Nanobody substitutions against a Flavobacteriaceae Wnt family protein

Target, a Wnt family protein from Flavobacteriaceae: MAILPTLSATKVCMQTADQWYGKAHHLNGKANAFRHAYWNYCIAKNCYNKSYTIEHSLQYSKWITDWHEKAFPNRDLPRAMDLHNNKIGRLLFKSHPNLSLEQAAEKCRILAEQSVFIKSVPEIKNIKNQMVHIVK

Starting nanobody, numbered sequentially along the chain: QVQLQESGGGSVQAGGSLRLSCVASGSTFSDLVIDWYRQAPGKQRELVAGIITVGFTLYGDFVKGRFTISRDNAKNTVYLQMDSLKPEDTAVYYCAADDGSPDSDGEDYWGHGTQVTVSS

Folding the sequences together gives this model.
Amino acid sequence: MAILPTLSATKVCMQTADQWYGKAHHLNGKANAFRHAYWNYCIAKNCYNKSYTIEHSLQYSKWITDWHEKAFPNRDLPRAMDLHNNKIGRLLFKSHPNLSLEQAAEKCRILAEQSVFIKSVPEIKNIKNQMVHIVK
Amino acid sequence: QVQLQESGGGSVQAGGSLRLSCVASGSTFSDLVIDWYRQAPGKQRELVAGIITVGFTLYGDFVKGRFTISRDNAKNTVYLQMDSLKPEDTAVYYCAADDGSPDSDGEDYWGHGTQVTVSS
Repeated sequence: MAILPTLSATKVCMQTADQWYGKAHHLNGKANAFRHAYWNYCIAKNCYNKSYTIEHSLQYSKWITDWHEKAFPNRDLPRAMDLHNNKIGRLLFKSHPNLSLEQAAEKCRILAEQSVFIKSVPEIKNIKNQMVHIVK
Repeated sequence: QVQLQESGGGSVQAGGSLRLSCVASGSTFSDLVIDWYRQAPGKQRELVAGIITVGFTLYGDFVKGRFTISRDNAKNTVYLQMDSLKPEDTAVYYCAADDGSPDSDGEDYWGHGTQVTVSS
């Protein structure tokens, strides 16, 4: 049995990101925005599939991905980008908890294609329901 | 609103133990995510341990099995049992909380901190 919902979700997320974007998802562009949002969706979905409530699934997803960002420090702008796109993935799960992982991946792909290019952390505050990226 | 109060800090010789407590008042304690942080003089605040409502725990890499986080919902308290303390554990320890809302970006509530001093 998977001990933590995070391990299997991370594997699925990385496999899909590799398949769809190759190495581009390791840069701070649209592919990376896809990976972070989908990662959060998959974590929450795995919790939900183990009979946790939607609320606990979202709580766990936020907690584990926030810990990742805090434990592996990055510069302010990439960190803010990652936290924001993590949030977009959780909001997708909140509104559509019953998608298959394949359907969720497709929605994240569409959102990533519509991602907003930003140059500074303050720009994120005005962006609602859209992903962001900092490298073309 | 949630208020957090740390206690249990103090001075101890290397190899000793302390138990920190974080008592929450206000809102529903059982719904909170609680993380412990520490900050030594001149250093950045760093994660020590965390615990969520369903009991999952995480630890910073430097902990290496020496600390144990637990929660007692009946007492609205999270504990950090710190064993095998080293001088490099000297810091102010803070508890922090949030309700895990998917639309928030960080910790919503912070305690005052409690000093831990470990002498050689």

All structures and changes in binding are computational predictions, not measurements.

1. The first variant changes the nanobody's Ile52 to Asn, Val54 to Tyr and Gly100 to Ala. In CDR2, Ile52 lies against target Tyr60 and Trp63, and Val54 against target Tyr52 and His56; in CDR3, Gly100 grazes target Gln59 and Lys62. Predicted affinity increases, making this the running best. Asn52 keeps target Trp63, Tyr54 covers target His56 and Gln59, and binder Asp35 gains a salt bridge to target Lys70. The broad ring may suit this helical surface, but no substitution is isolated.

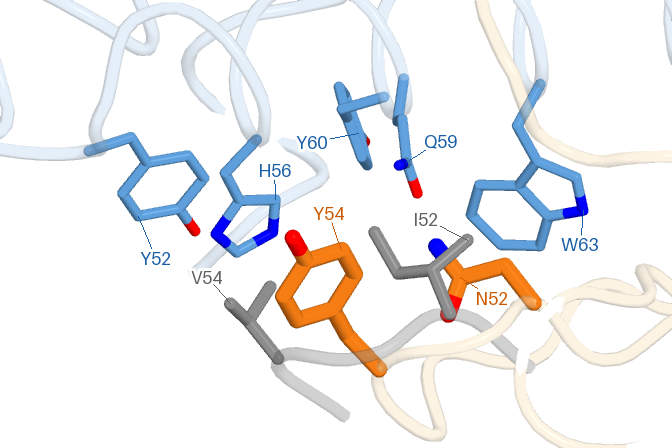
Ile52 to Asn and Val54 to Tyr (old gray, new orange) beside target Tyr52, His56, Gln59, Tyr60 and Trp63 (blue). In every panel, a dashed line is a polar contact in that particular model; the description keeps to bonds found in a majority of the models.

2. Next come Leu58 to Phe, Ser104 to Pro and Asp108 to Glu. CDR2's Leu58 rests on target Trp63 and Trp67; in CDR3, Ser104 skims target Lys62 and Lys87, and Asp108 lacks a lasting partner. The combination is computed to be strongly unfavorable. No reliable complex emerges, perhaps because phenylalanine crowds the tryptophans or proline distorts the loop.

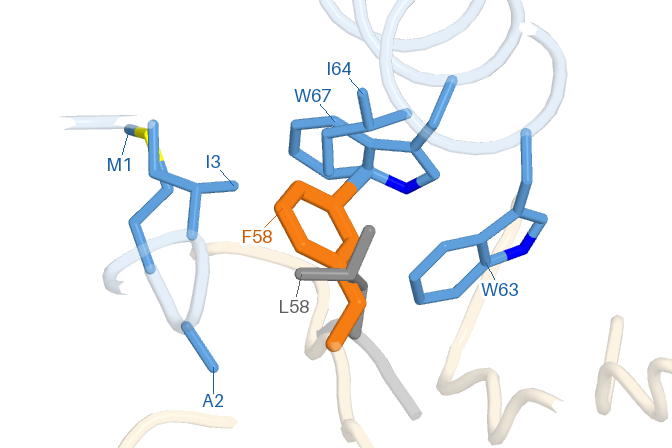
Leu58 to Phe near target Trp63, Ile64 and Trp67.

3. Tyr54 to Gln, Asp99 to Ser and Asp103 to Asn alter, respectively, the ring on target His56 and Gln59, a light contact with target Lys62 and a salt bridge to target Lys94. Predicted affinity decreases. Gln54 retains only His56, and Asn103 trades the bridge for a backbone hydrogen bond with target Lys87. Either loss could matter.

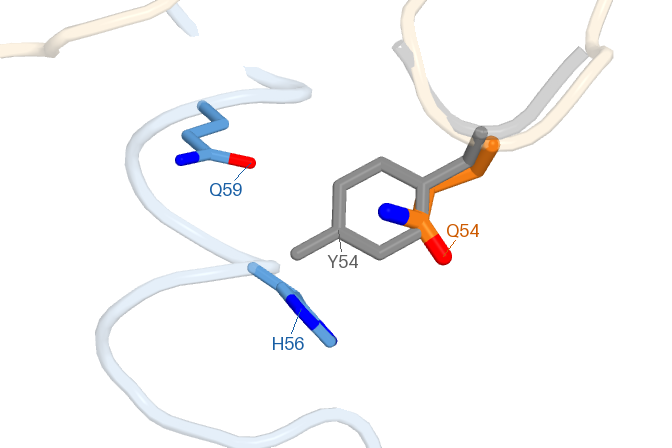
Tyr54 to Gln beside target His56 and Gln59.

4. Asn52 to Ser, against target Trp63, accompanies the reversions Tyr54 to Val and Ala100 to Gly, both by target Gln59. This is expected to reduce affinity greatly. Ser52 keeps Trp63, while Val54 returns to target Tyr52 and His56. New hydrogen bonds elsewhere do not compensate, suggesting that Tyr54 or Asn52 contributes.

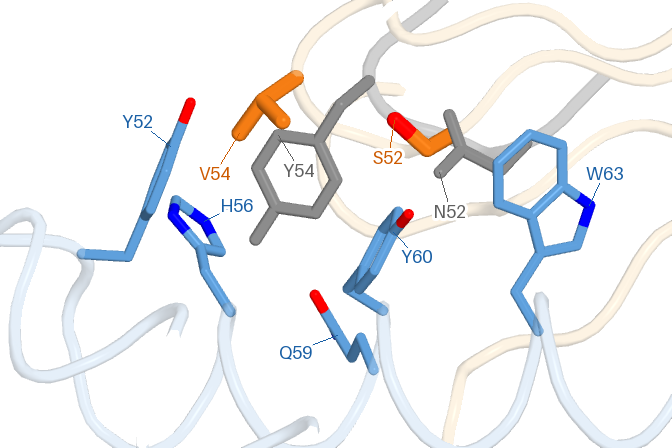
Tyr54 to Val and Asn52 to Ser near target Tyr52, His56, Gln59 and Trp63.

5. This variant combines Gly50 to Tyr, Thr53 to Asn and Asp108 to Trp. In CDR2, Gly50 just reaches target Trp63 and Trp67, and Thr53 hydrogen-bonds to target Gln59; Asp108 is unengaged. Predicted affinity decreases sharply, with no dependable binding geometry. There may be no room for a ring at position 50.

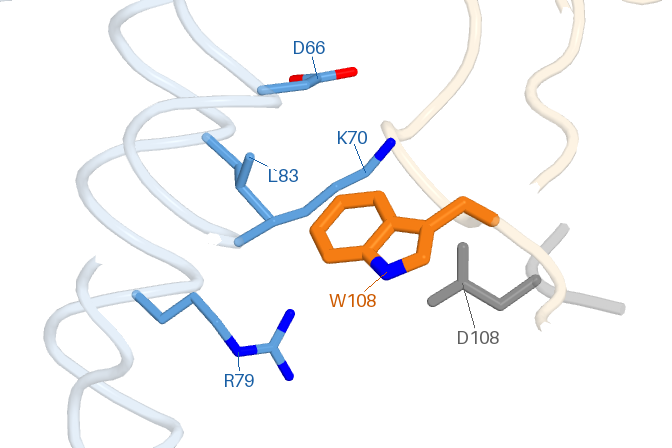
Asp108 to Trp with target Asp66, Lys70, Arg79 and Leu83.

6. Tyr54 to Asn and Leu58 to Phe change the packing on target His56, Gln59, Trp63 and Trp67, while Asp105 to Arg replaces target Lys87's salt-bridge partner. The set is computed to be very unfavorable, and its placement is uncertain. Arginine would plausibly repel that lysine, though Phe58 is again a suspect.

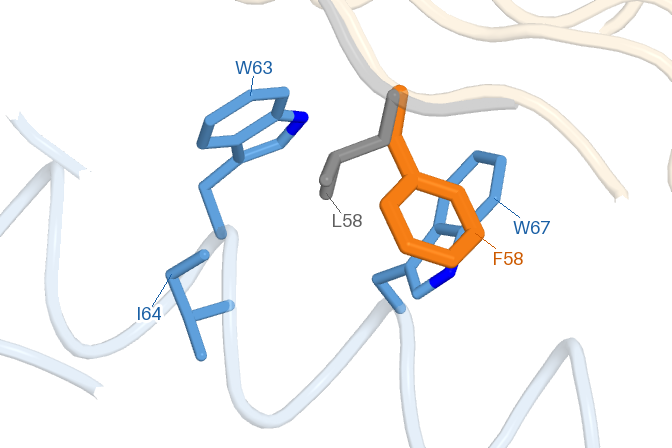
Leu58 to Phe, overlaid on the earlier pose, with target Trp63, Ile64 and Trp67.

7. The substitutions are Ile51 to Val, Tyr54 to Trp and Pro102 to Tyr. Ile51 brushes target Trp63, Tyr54 covers target His56 and Gln59, and CDR3's Pro102 meets target Glu55 and Leu58. Predicted affinity is essentially unchanged, so the running best stays. Trp54 spans target Tyr52, His56 and Tyr60, whereas Tyr102 only grazes target Lys62. Gains and losses may cancel.

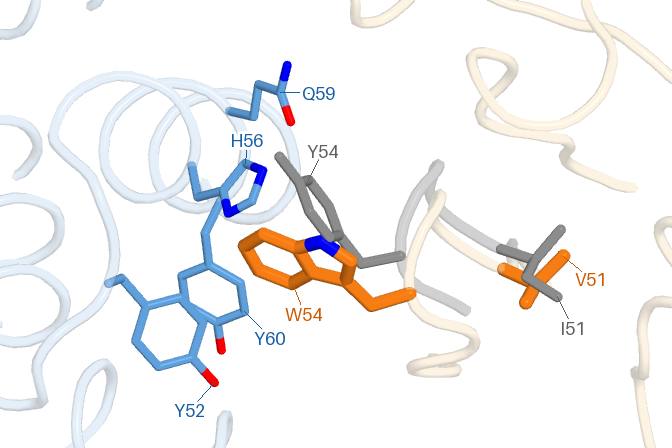
Tyr54 to Trp and Ile51 to Val with target Tyr52, His56, Gln59 and Tyr60.

8. Leu58 to Phe, at the target's tryptophan pair, joins Asp98 to Tyr and Ser104 to His, both in light contact with target lysines. A large decrease in affinity is predicted, without a trustworthy pose. Every variant containing Phe58 has behaved this way, which suggests crowding without proving it.

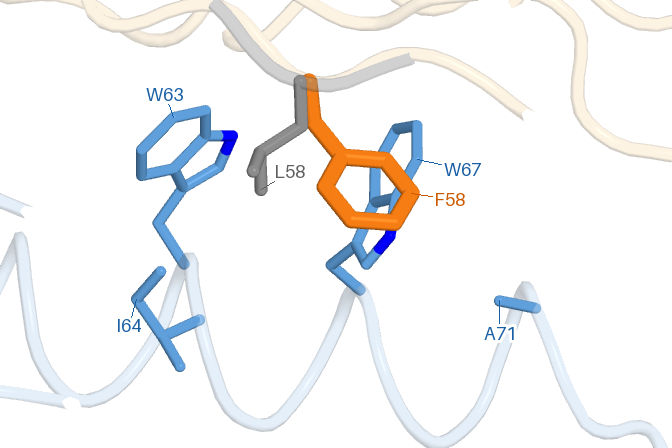
Leu58 to Phe, superimposed on the earlier pose, with target Trp63, Ile64, Trp67 and Ala71.

9. Phe56 to Ser, Gly106 to Leu and Asp108 to Glu come together. CDR2's Phe56 contacts target Ala2, Tyr60 and Trp63; the CDR3 residues have no steady partners. The variant is expected to enhance affinity and becomes the running best. Ser56 keeps only Trp63, Glu108 brushes target Lys70, and Leu106 settles against target Asp66, Lys70 and Leu83. Covering Leu83 and the lysine's hydrocarbon stem may outweigh the lost aromatic packing.

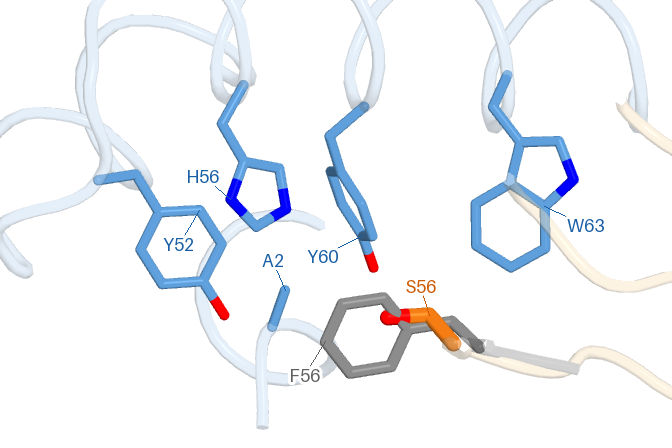
Phe56 to Ser near target Ala2, Tyr60 and Trp63.

10. Ile51 to Leu, Thr53 to Ser and Tyr54 to Glu all fall in CDR2, where the old residues border target Trp63, Gln59 and His56. Predicted affinity decreases steeply, and the complex cannot be modelled confidently. Glutamate removes a ring and may put negative charge near target Glu55.

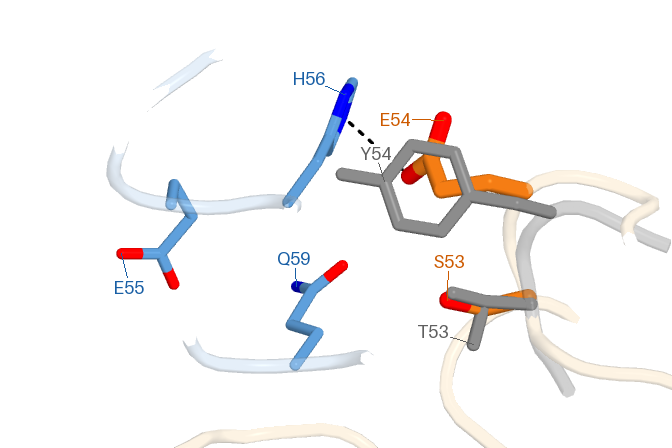
Tyr54 to Glu and Thr53 to Ser with target Glu55, His56 and Gln59.

11. Tyr54 to Phe, on target His56 and Gln59, comes with Ser101 to Lys, beside target Lys62, and Leu106 to Gly, on the patch around target Leu83. The result is computed to be unfavorable. Phe54 keeps its partners, but Gly106 loses the patch and binder Asp103 loses its salt bridge. This supports a role for Leu106, though Lys101 might also repel Lys62.

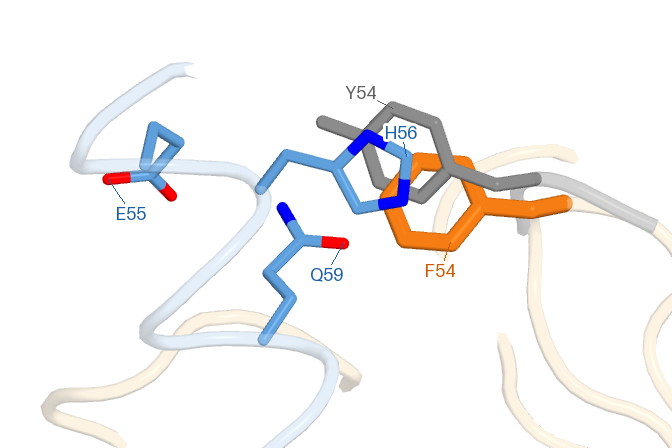
Tyr54 to Phe beside target Glu55, His56 and Gln59.

12. Asp35 to His changes CDR1's salt bridge to target Lys70, while Tyr54 to Asp and Ser56 to Glu change contacts with target His56, Gln59 and Trp63. Predicted affinity decreases. His35 hydrogen-bonds to target Trp63 and Lys70, and Glu56 to target Tyr52, but Asp54 hardly reaches His56 and binder Thr53 loses its hydrogen bond. The new polar contacts apparently cannot compensate.

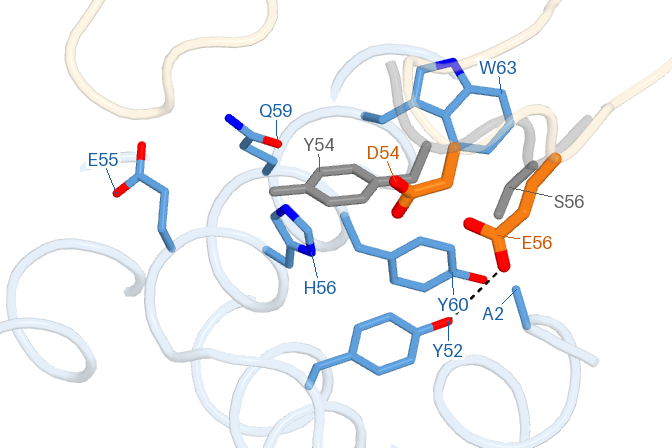
Ser56 to Glu and Tyr54 to Asp near target Tyr52, His56, Gln59 and Trp63.

13. CDR3 receives Ser101 to Ala, Asp105 to Tyr and Leu106 to Phe. Ser101 skims target Lys62, Asp105 pairs with target Lys87, and Leu106 covers the target's Leu83 patch. These are expected to reduce affinity. Phe106 meets target Lys70, Arg79 and Leu83, but Tyr105 merely grazes target Lys125, making the lost salt bridge a likely cost.

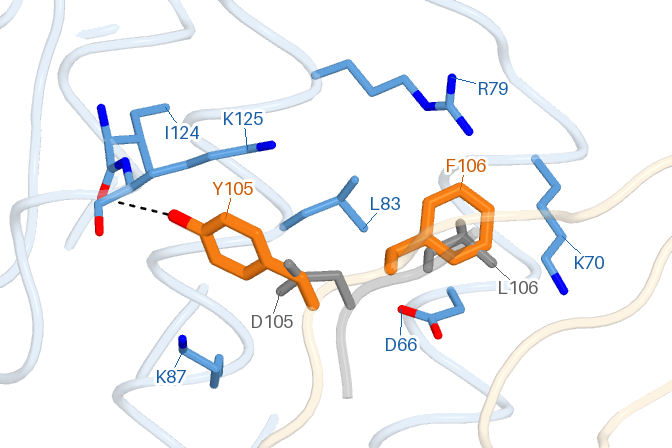
Leu106 to Phe and Asp105 to Tyr with target Lys70, Arg79, Leu83, Lys87 and Lys125.

14. Asp35 to Thr, Thr53 to Tyr and Ser101 to Trp replace residues facing target Lys70, Gln59 and Lys62, respectively. Predicted affinity decreases markedly. Thr35 holds Lys70 by only a hydrogen bond, Tyr53 still bonds to Gln59, and binder Asp103 loses target Lys94. Weaker charge pairing may be responsible.

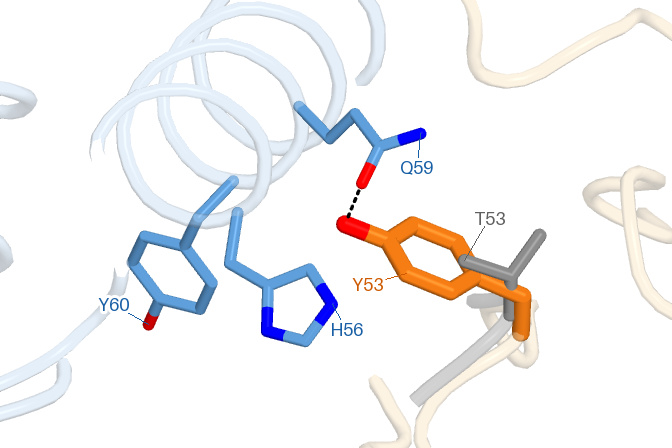
Thr53 to Tyr beside target His56, Gln59 and Tyr60.

15. This variant carries Gly50 to Phe, Ala100 to Ser and Pro102 to Asp. Gly50 borders the target's tryptophans, Ala100 brushes target Gln59 and Lys62, and Pro102 rests on target Glu55, Leu58 and Gln59. It is computed to be highly unfavorable, with no credible pose. Crowding at position 50 or repulsion from Glu55 could explain this.

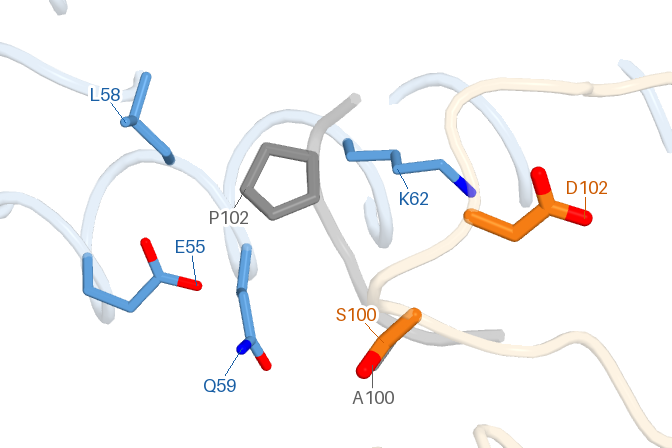
Pro102 to Asp and Ala100 to Ser, overlaid on the earlier pose, with target Glu55, Leu58, Gln59 and Lys62.

16. Tyr54 to His, Tyr59 to Trp and Leu106 to Tyr affect, in turn, packing on target His56 and Gln59, a glancing contact with target Trp67, and the target's Leu83 patch. Predicted affinity decreases. Tyr106 adds target Arg79 and His54 hydrogen-bonds to His56, but position 54's packing and Thr53's bond with Gln59 disappear, possibly costing more.

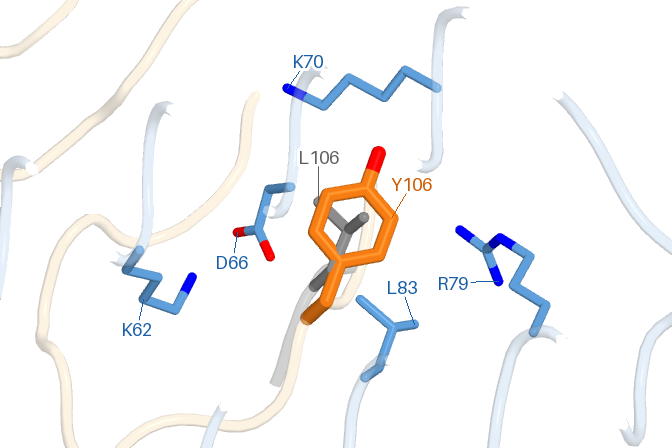
Leu106 to Tyr among target Asp66, Lys70, Arg79 and Leu83.

17. Leu58 to His, on the target's tryptophans, joins Asp98 to Gly and Leu106 to Tyr. Asp98 bridges to target Lys62 despite nearby target Asp66, which Leu106 touches. The combination is expected to reduce affinity severely. His58 hydrogen-bonds to target Trp67 and Tyr106 to target Arg79, while Gly98 disengages. Polarity in a hydrophobic patch and the missing bridge are plausible causes.

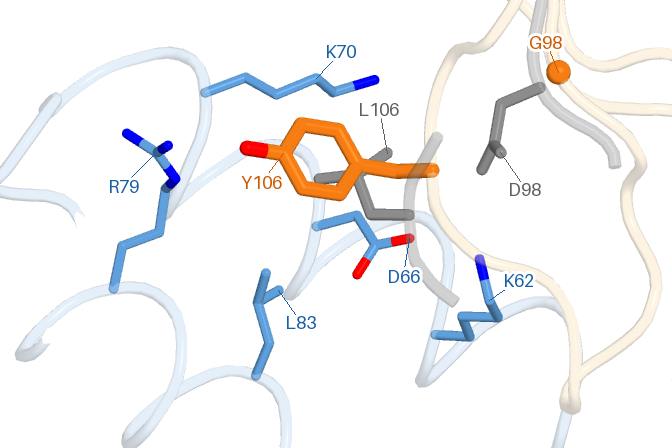
Leu106 to Tyr and Asp98 to Gly with target Lys62, Asp66, Lys70, Arg79 and Leu83.

18. Gly50 to Ala and Leu58 to Gln, both by target Trp63 and Trp67, accompany Pro102 to Leu, on target Glu55, Leu58 and Gln59. Predicted affinity decreases greatly. Ala50 stays in light contact, Gln58 adds target Ile64, Leu102 loses Glu55, and binder Asp103 loses its bridge. An amide probably suits the tryptophans less than leucine does.

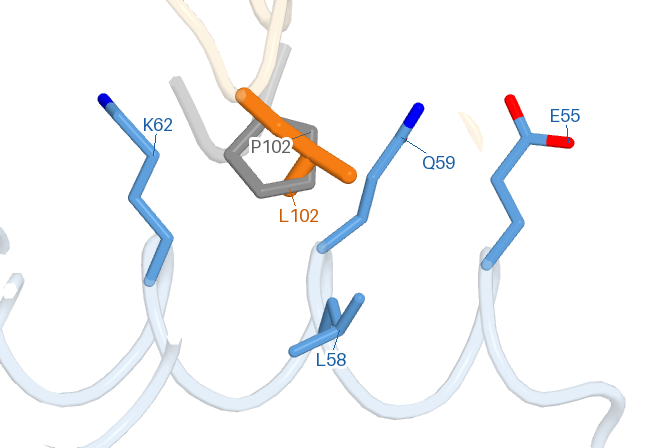
Pro102 to Leu near target Glu55, Leu58, Gln59 and Lys62.

The overall best is variant 9, with predicted affinity far above the start. It carries Ile52 to Asn, Val54 to Tyr, Phe56 to Ser, Gly100 to Ala, Gly106 to Leu and Asp108 to Glu.

Final sequence: QVQLQESGGGSVQAGGSLRLSCVASGSTFSDLVIDWYRQAPGKQRELVAGINTYGSTLYGDFVKGRFTISRDNAKNTVYLQMDSLKPEDTAVYYCAADDASPDSDLEEYWGHGTQVTVSS

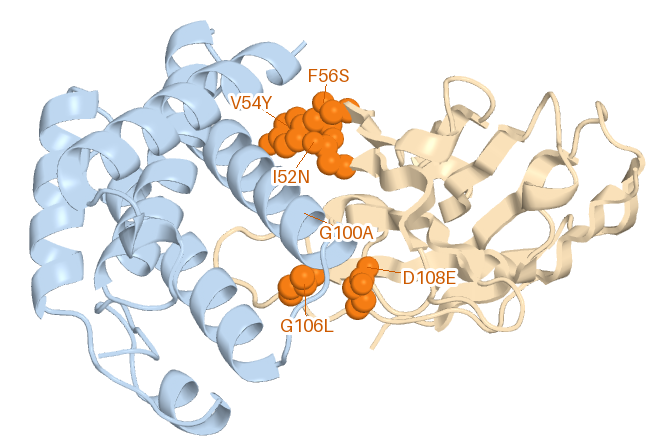
The final complex, with the target pale blue, the binder pale orange and the changed side chains as orange spheres.

Because substitutions always came in groups, individual preferences are inferences. The predictions favor a binder with Leu58 on target Trp63 and Trp67, glycine beside it at 50, and compact Asn52 and Ser56 around Trp63. They favor tyrosine, or perhaps tryptophan, at 54 over target His56, Thr53 bonded to target Gln59, Pro102 on target Leu58, and Leu106 on target Leu83. Binder aspartates 35, 98, 103 and 105 pair with target Lys70, Lys62, Lys94 and Lys87, respectively. The predictions argue against removing those charges, enlarging position 50, placing aromatic or polar side chains at 58, or using small or acidic ones at 54.